The peptidase YedK from Azonexus fungiphilus, a putative SOS response-associated protein, poses a mixed chemical problem. The site is a stretch of loops, strand and helix where oily leucines, prolines and aromatic rings lie among charged side chains and exposed backbone. A binder must cover the oily parts without leaving polar groups buried and unpaired. We start from a helical minibinder of 76 residues. All structures here are computed, so every effect on binding is a prediction and not a measurement.

Target: MCHSFELKASASLLLRHCPGLPLAAGERIRREQIVPGDQALVVAGGSGWLARWGLVGSFLERAPRQPPLCLDTEGLAERPFYGRLLRHNRCLVPASALAVGGWRLSHRRGRLLWLAGVCDRHADAGPTCALLTVATNVTVDARIPLILHDDEAAAWLAAGWAPAAGELAELCQPAARPALHAEARCNPGRLPQLAFDFA

Starting binder: MTLEEAKKLLTPEQAKQLDELVEKLKEAYGDKKSDEPLSDESNKKINDIMEELYVFLQSLPKEVSKKVSDIVMESN

The two are predicted to dock like this:
């Protein structure tokens, strides 16, 4: 399961993919670690905004204790609520790398990773999102976010288009996904907390 | 409003379904605290239960749905 990702990109690169983003051309985005509950950049409808990672449906009076972060794609299109989000509320989340287990995954050619997601707006929580996830052969037990090629990303956001269950299943085939570079995450030993009590 | 008071606004079938959803959430959260990460298996169960909850809430009158939602989230 992906529990964090990073976004390190120039505004120019992001604007090339989505000109409507509210970014200055000379700006650089340096988000080293985006974790659950953080604001993530989302893209839909030729625009972008910040949405909290942790989906809160508009029917709830308050946020659930653990808002959905990742939704498995298997059978998702047939779900009454989540399937509605797939039909009407698709978004993309750009990332430069994913943290999955002990691995940092990035695009083999250094391009952005376009993560497929869904979003909703809640009266109190504001914009929120969840990522879609697929099974992968990169690690034995890992699921990773669904990563789209540029042409798939454009189709994902197209007005009036919604993937049927078969189309979603085709997007989720591992062999059709962008090639990734995997490197072991260096976990420099965190020194033990120096909090021994002295009697 | 208590869960028992909210159930008076529901049919017997709806009240039974609400009880089942609350119990499923309690089982899926287990003894974990609100700031403690859940396993991937528990997160998947929570996601499935949330879908069931959204469908259930959509079947209720809007004002009843709000009260039921608040109670379920407060108790979990």
């Amino acid at each position: 399961m992906c529990h964090s990702f990073e976004l390190k990109a120039s505004a120019s690169l992001l604007l090339r993919h989505c000109p409507g983003l509210p970014l200055a051309a000379g700006e650089r985005i340096r988000r080293e670690q985006i974790v659950p509950g953080d604001q993530a950049l989302v893209v839909a409808g030729g625009s972008g905004w910040l949405a909290r990672w942790g989906l809160v449906g508009s029917f709830l009076e308050r946020a659930p204790r653990q808002p959905p972060l990742c939704l498995d794609t298997e059978g998702l299109a047939e779900r009454p609520f989540y399937g509605r989000l797939l039909r009407h509320n698709r978004c993309l989340v750009p990332a430069s790398a994913l943290a999955v287990g002990g691995w940092r995954l990035s695009h083999r050619r250094g391009r952005l990773l376009w993560l497929a997601g869904v979003c909703d707006r809640h009266a109190d929580a504001g914009p929120t999102c969840a990522l879609l996830t697929v099974a992968t052969n990169v690690t034995v037990d890992a699921r990773i976010p669904l990563i789209l090629h540029d042409d798939e990303a454009a189709a994902w956001l197209a007005a009036g288009w919604a993937p049927a269950a078969g189309e979603l299943a085709e997007l989720c085939q591992p062999a059709a996904r962008p090639a990734l570079h995997a490197e072991a995450r260096c976990n420099p030993g965190r020194l033990p907390q120096l909090a021994f009590d002295f009697a | 409003m208590t869960l028992e008071e909210a159930k008076k606004l529901l049919t017997p079938e709806q009240a039974k379904q609400l009880d089942e959803l609350v119990e499923k959430l309690k089982e899926a959260y287990g003894d974990k605290k609100s700031d403690e990460p859940l396993s991937d298996e528990s997160n998947k169960k929570i996601n499935d239960i949330m879908e069931e909850l959204y469908v259930f809430l959509q079947s209720l009158p809007k004002e009843v749905s709000k009260k039921v939602s608040d109670i379920v989230m407060e108790s979990n």

Mutations are always in the binder, and each variant is built on the running best, initially the starting binder.

## Variant 1

Is binding preserved, improved, or reduced following glutamate 51 to proline and glutamine 58 to methionine?

Prediction: Sharply reduced. Both sit in helix 3, where Gln58 touches target Phe59. Glu51 lies against target Arg79 through Tyr82 and hydrogen bonds to the backbone of Phe81 and Tyr82. The variant has no reliable pose. Proline cannot make those bonds and tends to disrupt helices, but the paired mutations prevent assigning blame.

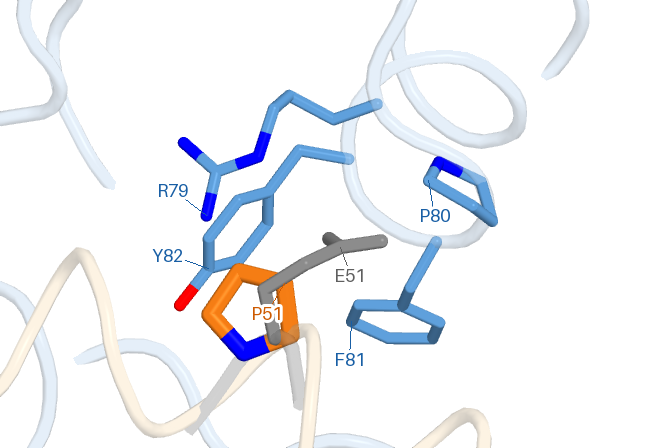
Glutamate 51 to proline, overlaid on the earlier pose beside target Arg79 through Tyr82, with the old side chain gray, the new orange and the target blue. The close-ups each come from a single predicted structure, whose polar contacts are dashed; the description keeps to bonds found in a majority of the models.

## Variant 2

Does glutamate 51 to tyrosine compromise binding relative to the running best?

Prediction: Yes, severely. No dependable binding arrangement emerges. A bulky ring probably cannot fit where glutamate reaches the target backbone.

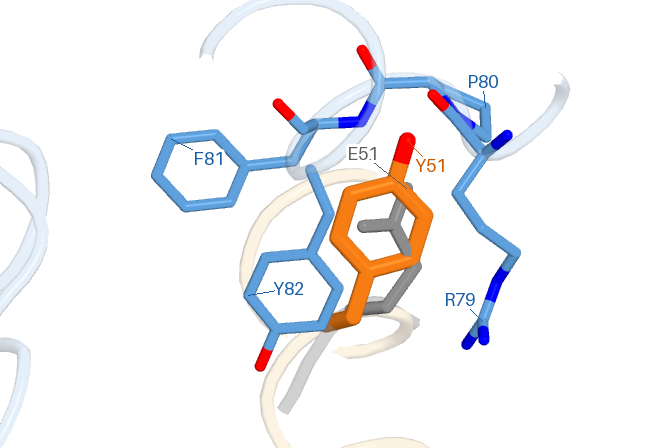
Glutamate 51 to tyrosine, overlaid on the earlier pose near target Arg79 through Tyr82.

## Variant 3

Is binding preserved in the lysine 32 to arginine variant?

Prediction: Yes, essentially preserved. This loop residue gives up a backbone hydrogen bond to target Arg65 and only grazes Gln66. Gains and losses elsewhere seem to balance, and the running best keeps lysine.

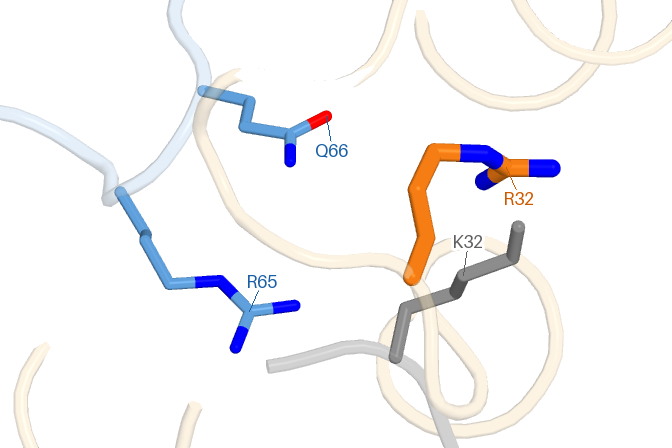
Lysine 32 to arginine, with target Arg65 and Gln66.

## Variant 4

Is binding preserved, improved, or reduced following serine 59 to threonine and methionine 73 to isoleucine?

Prediction: Improved. In helix 4, Met73 rests on target Arg62 and Pro64, and Ile73 also reaches Leu60. Its branched hydrocarbon plausibly suits this oily patch. Binder position 59, in helix 3, makes no lasting contact either way, though an indirect contribution remains possible. Both mutations enter the running best.

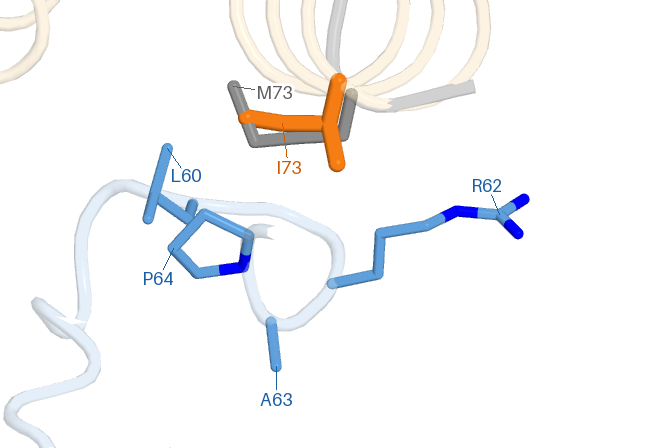
Methionine 73 to isoleucine, with target Leu60, Arg62 and Pro64.

## Variant 5

Does glutamate 51 to asparagine compromise binding relative to the running best?

Prediction: No, it's an improvement. Asn51 gives up glutamate's salt bridge to target Arg79 and its bond to the Tyr82 backbone, but still touches both residues and bonds to the Phe81 backbone. Binder Tyr29, Leu38 and Asp40 gain hydrogen bonds, while Lys32 and Lys33 lose theirs. A shorter, neutral amide may let the binder settle more comfortably. Asn51 is carried forward.

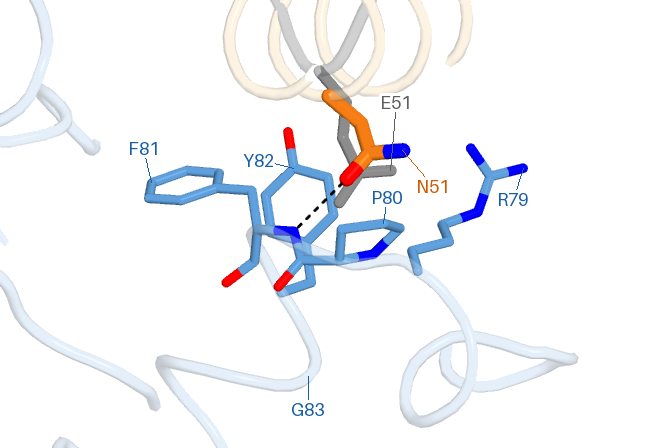
Glutamate 51 to asparagine, with target Arg79, Phe81 and Tyr82.

## Variant 6

Is binding preserved in the variant with methionine 50 to phenylalanine and isoleucine 73 to methionine?

Prediction: No, it's greatly reduced. In helix 3, Met50 lies on target Leu60 and Pro64, whereas Phe50 leaves Leu60 for Pro68. The binder shifts, losing hydrogen bonds to target Met1 and His3. Met73 keeps isoleucine's partners, so the rigid ring is the likelier cause, though it is not tested alone.

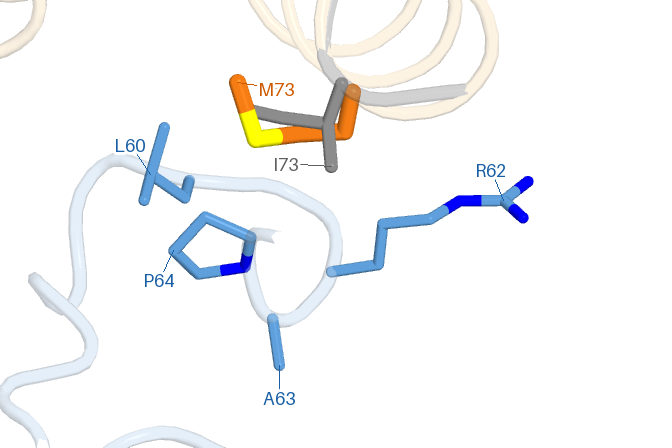
Isoleucine 73 to methionine, with target Leu60, Arg62 and Pro64.

## Variant 7

Is binding preserved, improved, or reduced following leucine 53 to tryptophan?

Prediction: Greatly reduced. Leu53, in helix 3, leans on target Phe59. With tryptophan the binder cannot be placed with confidence, suggesting too little room for a double ring.

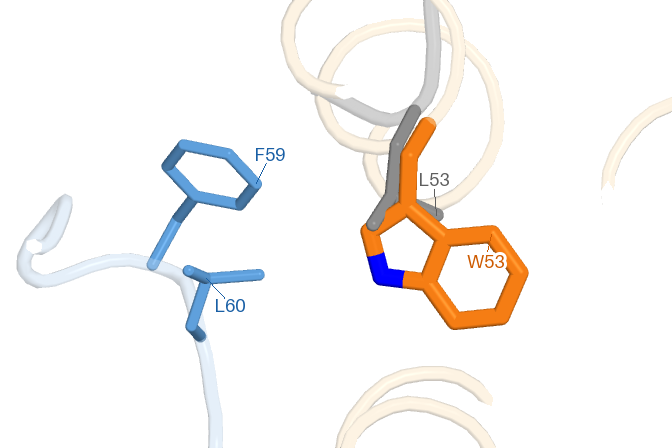
Leucine 53 to tryptophan, overlaid on the earlier pose near target Phe59 and Leu60.

## Variant 8

Do asparagine 43 to aspartate and isoleucine 73 to arginine compromise binding relative to the running best?

Prediction: Yes, badly. Asn43, in helix 3, hydrogen bonds to the backbone of target Leu69 and Cys70, and aspartate lacks its donor group. Arg73 brings positive charge to an oily patch beside target Arg62. Either could explain why no convincing complex forms.

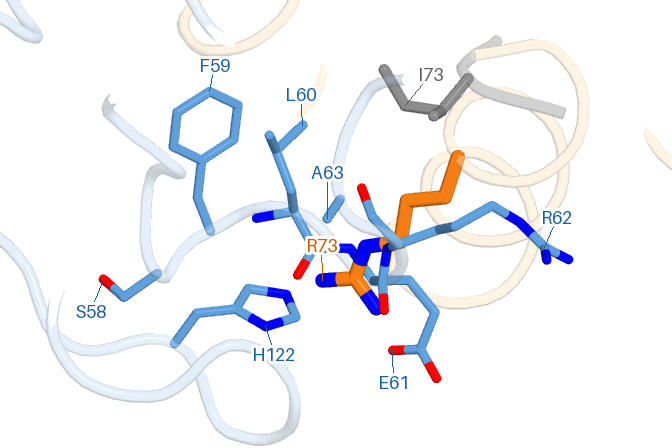
Isoleucine 73 to arginine, overlaid on the earlier pose near target Leu60, Glu61 and Arg62.

## Variant 9

Is binding preserved in the methionine 50 to tryptophan variant?

Prediction: No, it falls steeply. Trp50 still touches target Leu60 and Pro64, but binder Asn43 loses its hold on Pro68 and Leu69, and binder Leu38 its bond to His3. As with phenylalanine, the ring may push neighboring contacts apart.

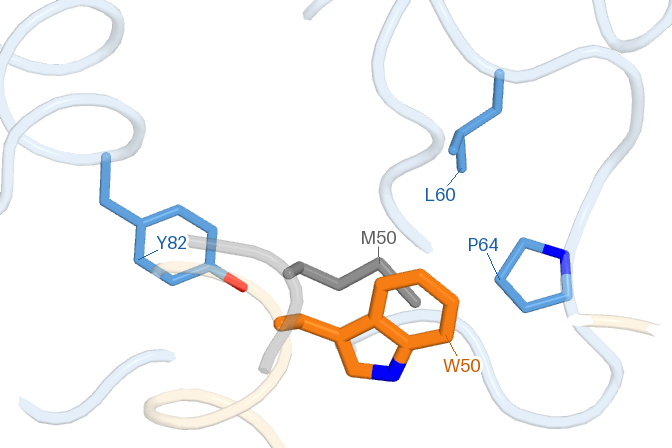
Methionine 50 to tryptophan, with target Leu60, Pro64 and Tyr82.

## Variant 10

Is binding preserved, improved, or reduced following asparagine 51 to leucine and lysine 66 to serine?

Prediction: Strongly reduced, with no trustworthy pose. Lys66, in helix 4, only brushes target Glu61. Suspicion therefore falls on Leu51, which resembles asparagine in size but cannot replace its bond to the target Phe81 backbone. The pairing leaves this unproven.

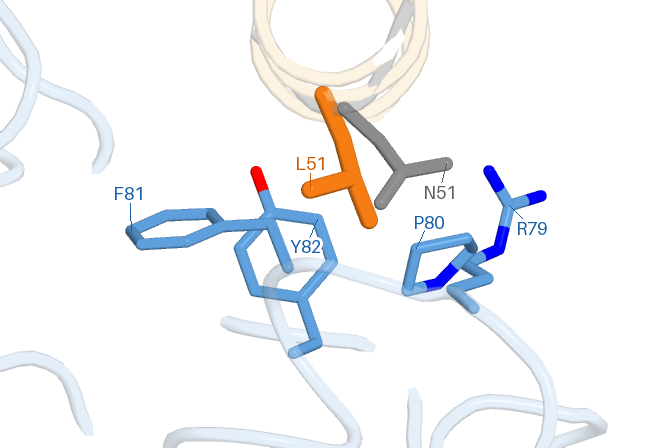
Asparagine 51 to leucine, overlaid on the earlier pose near target Arg79 through Tyr82.

## Variant 11

Do lysine 33 to isoleucine and glutamate 74 to arginine compromise binding relative to the running best?

Prediction: Yes, heavily. The binder docks differently. Loop position 33 loses its faint touch on target Gln66, and position 74, in helix 4, leaves target Arg62 for Gln193 through Ala195. Repulsion between the arginines could contribute, but neither mutation is isolated.

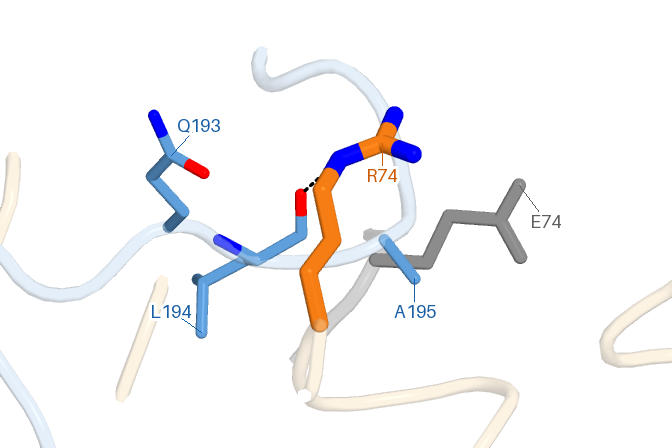
Glutamate 74 to arginine, with the old binder overlaid on the new pose near target Gln193, Leu194 and Ala195.

## Variant 12

Is binding preserved in the isoleucine 73 to phenylalanine variant?

Prediction: Yes, essentially preserved. Phe73 covers the same target Leu60, Arg62 and Pro64, so this patch apparently has room for a ring. With no clear gain, isoleucine stays.

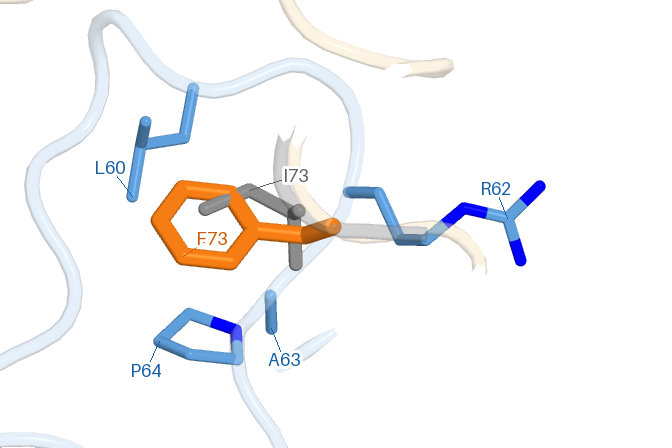
Isoleucine 73 to phenylalanine, with target Leu60, Arg62 and Pro64.

## Variant 13

Is binding preserved, improved, or reduced following lysine 33 to valine and serine 34 to alanine?

Prediction: Preserved. Ser34 touches target Arg65 and bonds through its backbone to Gln66, while Ala34 merely skims both. Val33 trades a light touch on Gln66 for a backbone bond to Arg65. The loop seems adaptable, and neither mutation is kept.

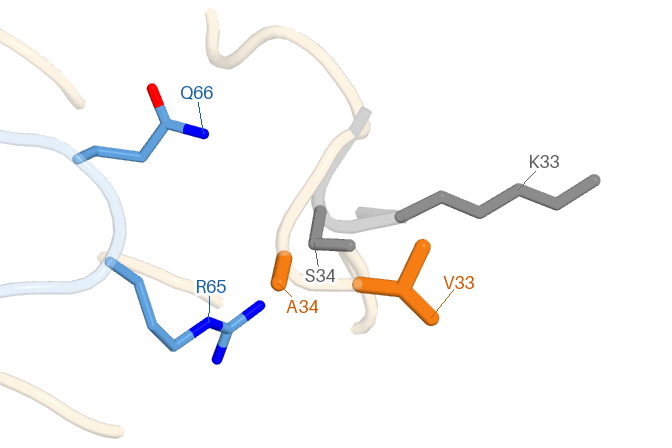
Lysine 33 to valine and serine 34 to alanine, with target Arg65 and Gln66.

## Variant 14

Does leucine 53 to lysine compromise binding relative to the running best?

Prediction: Yes, by a wide margin. The contact with target Phe59 disappears and the binder takes another pose. Together with tryptophan, this suggests that the position needs both moderate size and nonpolar character.

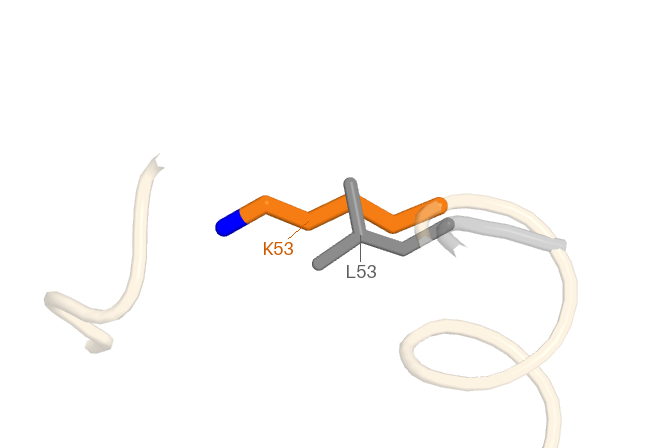
Leucine 53 to lysine, with the old binder overlaid on the new pose and no target residue close enough to draw.

## Variant 15

Is binding preserved in the lysine 66 to arginine variant?

Prediction: Yes, it is about the same. Both positive side chains make only glancing contact with target Glu61, so little changes. Lysine stays.

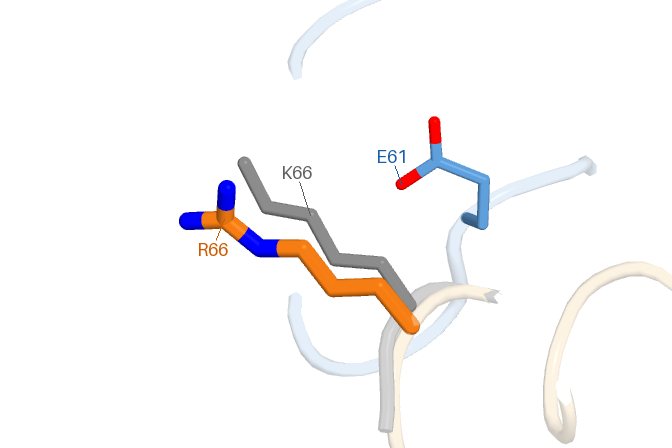
Lysine 66 to arginine, with target Glu61.

## Variant 16

Is binding preserved, improved, or reduced following glutamate 36 to leucine and isoleucine 73 to leucine?

Prediction: Preserved. Loop position 36 loses its backbone bond to target Gln66, while Leu73 keeps isoleucine's partners, as suits a similarly oily side chain. The running best is unchanged.

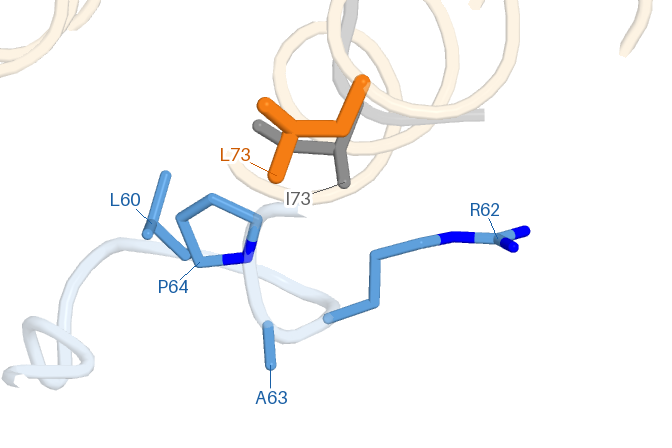
Isoleucine 73 to leucine, with target Leu60, Arg62 and Pro64.

## Variant 17

Does serine 69 to arginine compromise binding relative to the running best?

Prediction: No, it matches it. This helix 4 residue exchanges a hydrogen bond to the backbone of target Glu61 for a salt bridge with its side chain. Binder Glu74 meanwhile loses contact with target Arg62. The trade appears even, so serine stays.

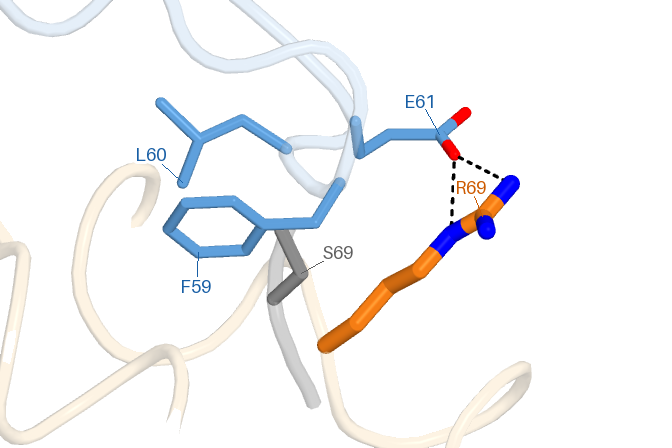
Serine 69 to arginine, with target Phe59, Leu60 and Glu61.

## What the predictions favor

The best design overall is variant 5, carrying Asn51, Thr59 and Ile73. It has a confidently modeled interface and is predicted to bind far better than the starting binder.

Final binder: MTLEEAKKLLTPEQAKQLDELVEKLKEAYGDKKSDEPLSDESNKKINDIMNELYVFLQTLPKEVSKKVSDIVIESN

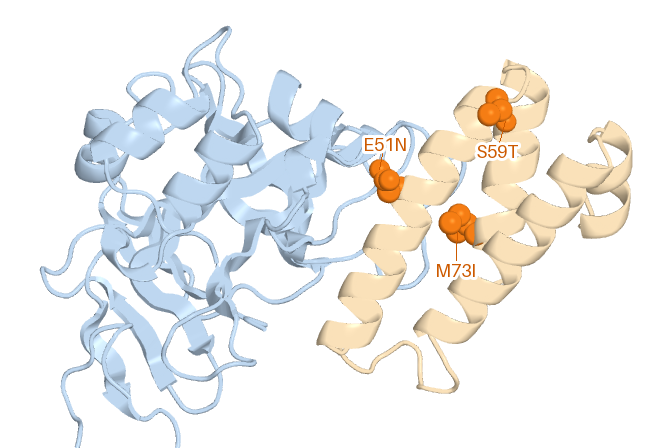
The final complex, with the target pale blue, the binder pale orange and the mutated side chains as orange spheres.

Binder helix 3 carries much of the interface. The predictions favor a compact polar side chain at position 51, with asparagine ahead of glutamate, that can bond to the target Phe81 backbone. Binder Asn43 and Asn47 likewise pair with target backbone around Cys70, and Asp48 meets target Arg79. Alongside these, the models favor flexible Met50 on target Leu60 and Pro64, and medium-sized, nonpolar Leu53 on target Phe59.

In helix 4, position 73 suits a hydrophobic side chain, whether isoleucine, leucine or phenylalanine, while acidic Asp70 and Glu74 face target Arg62. Binder positions 66 and 69 and the loop from 32 to 36 tolerate several substitutions without predicted gain.

The predictions argue against large rings at binder positions 50, 51 and 53, and against lysine at 53. Less certainly, because these come only in pairs, they disfavor proline or leucine at 51, aspartate at 43, and arginine at 73 or 74.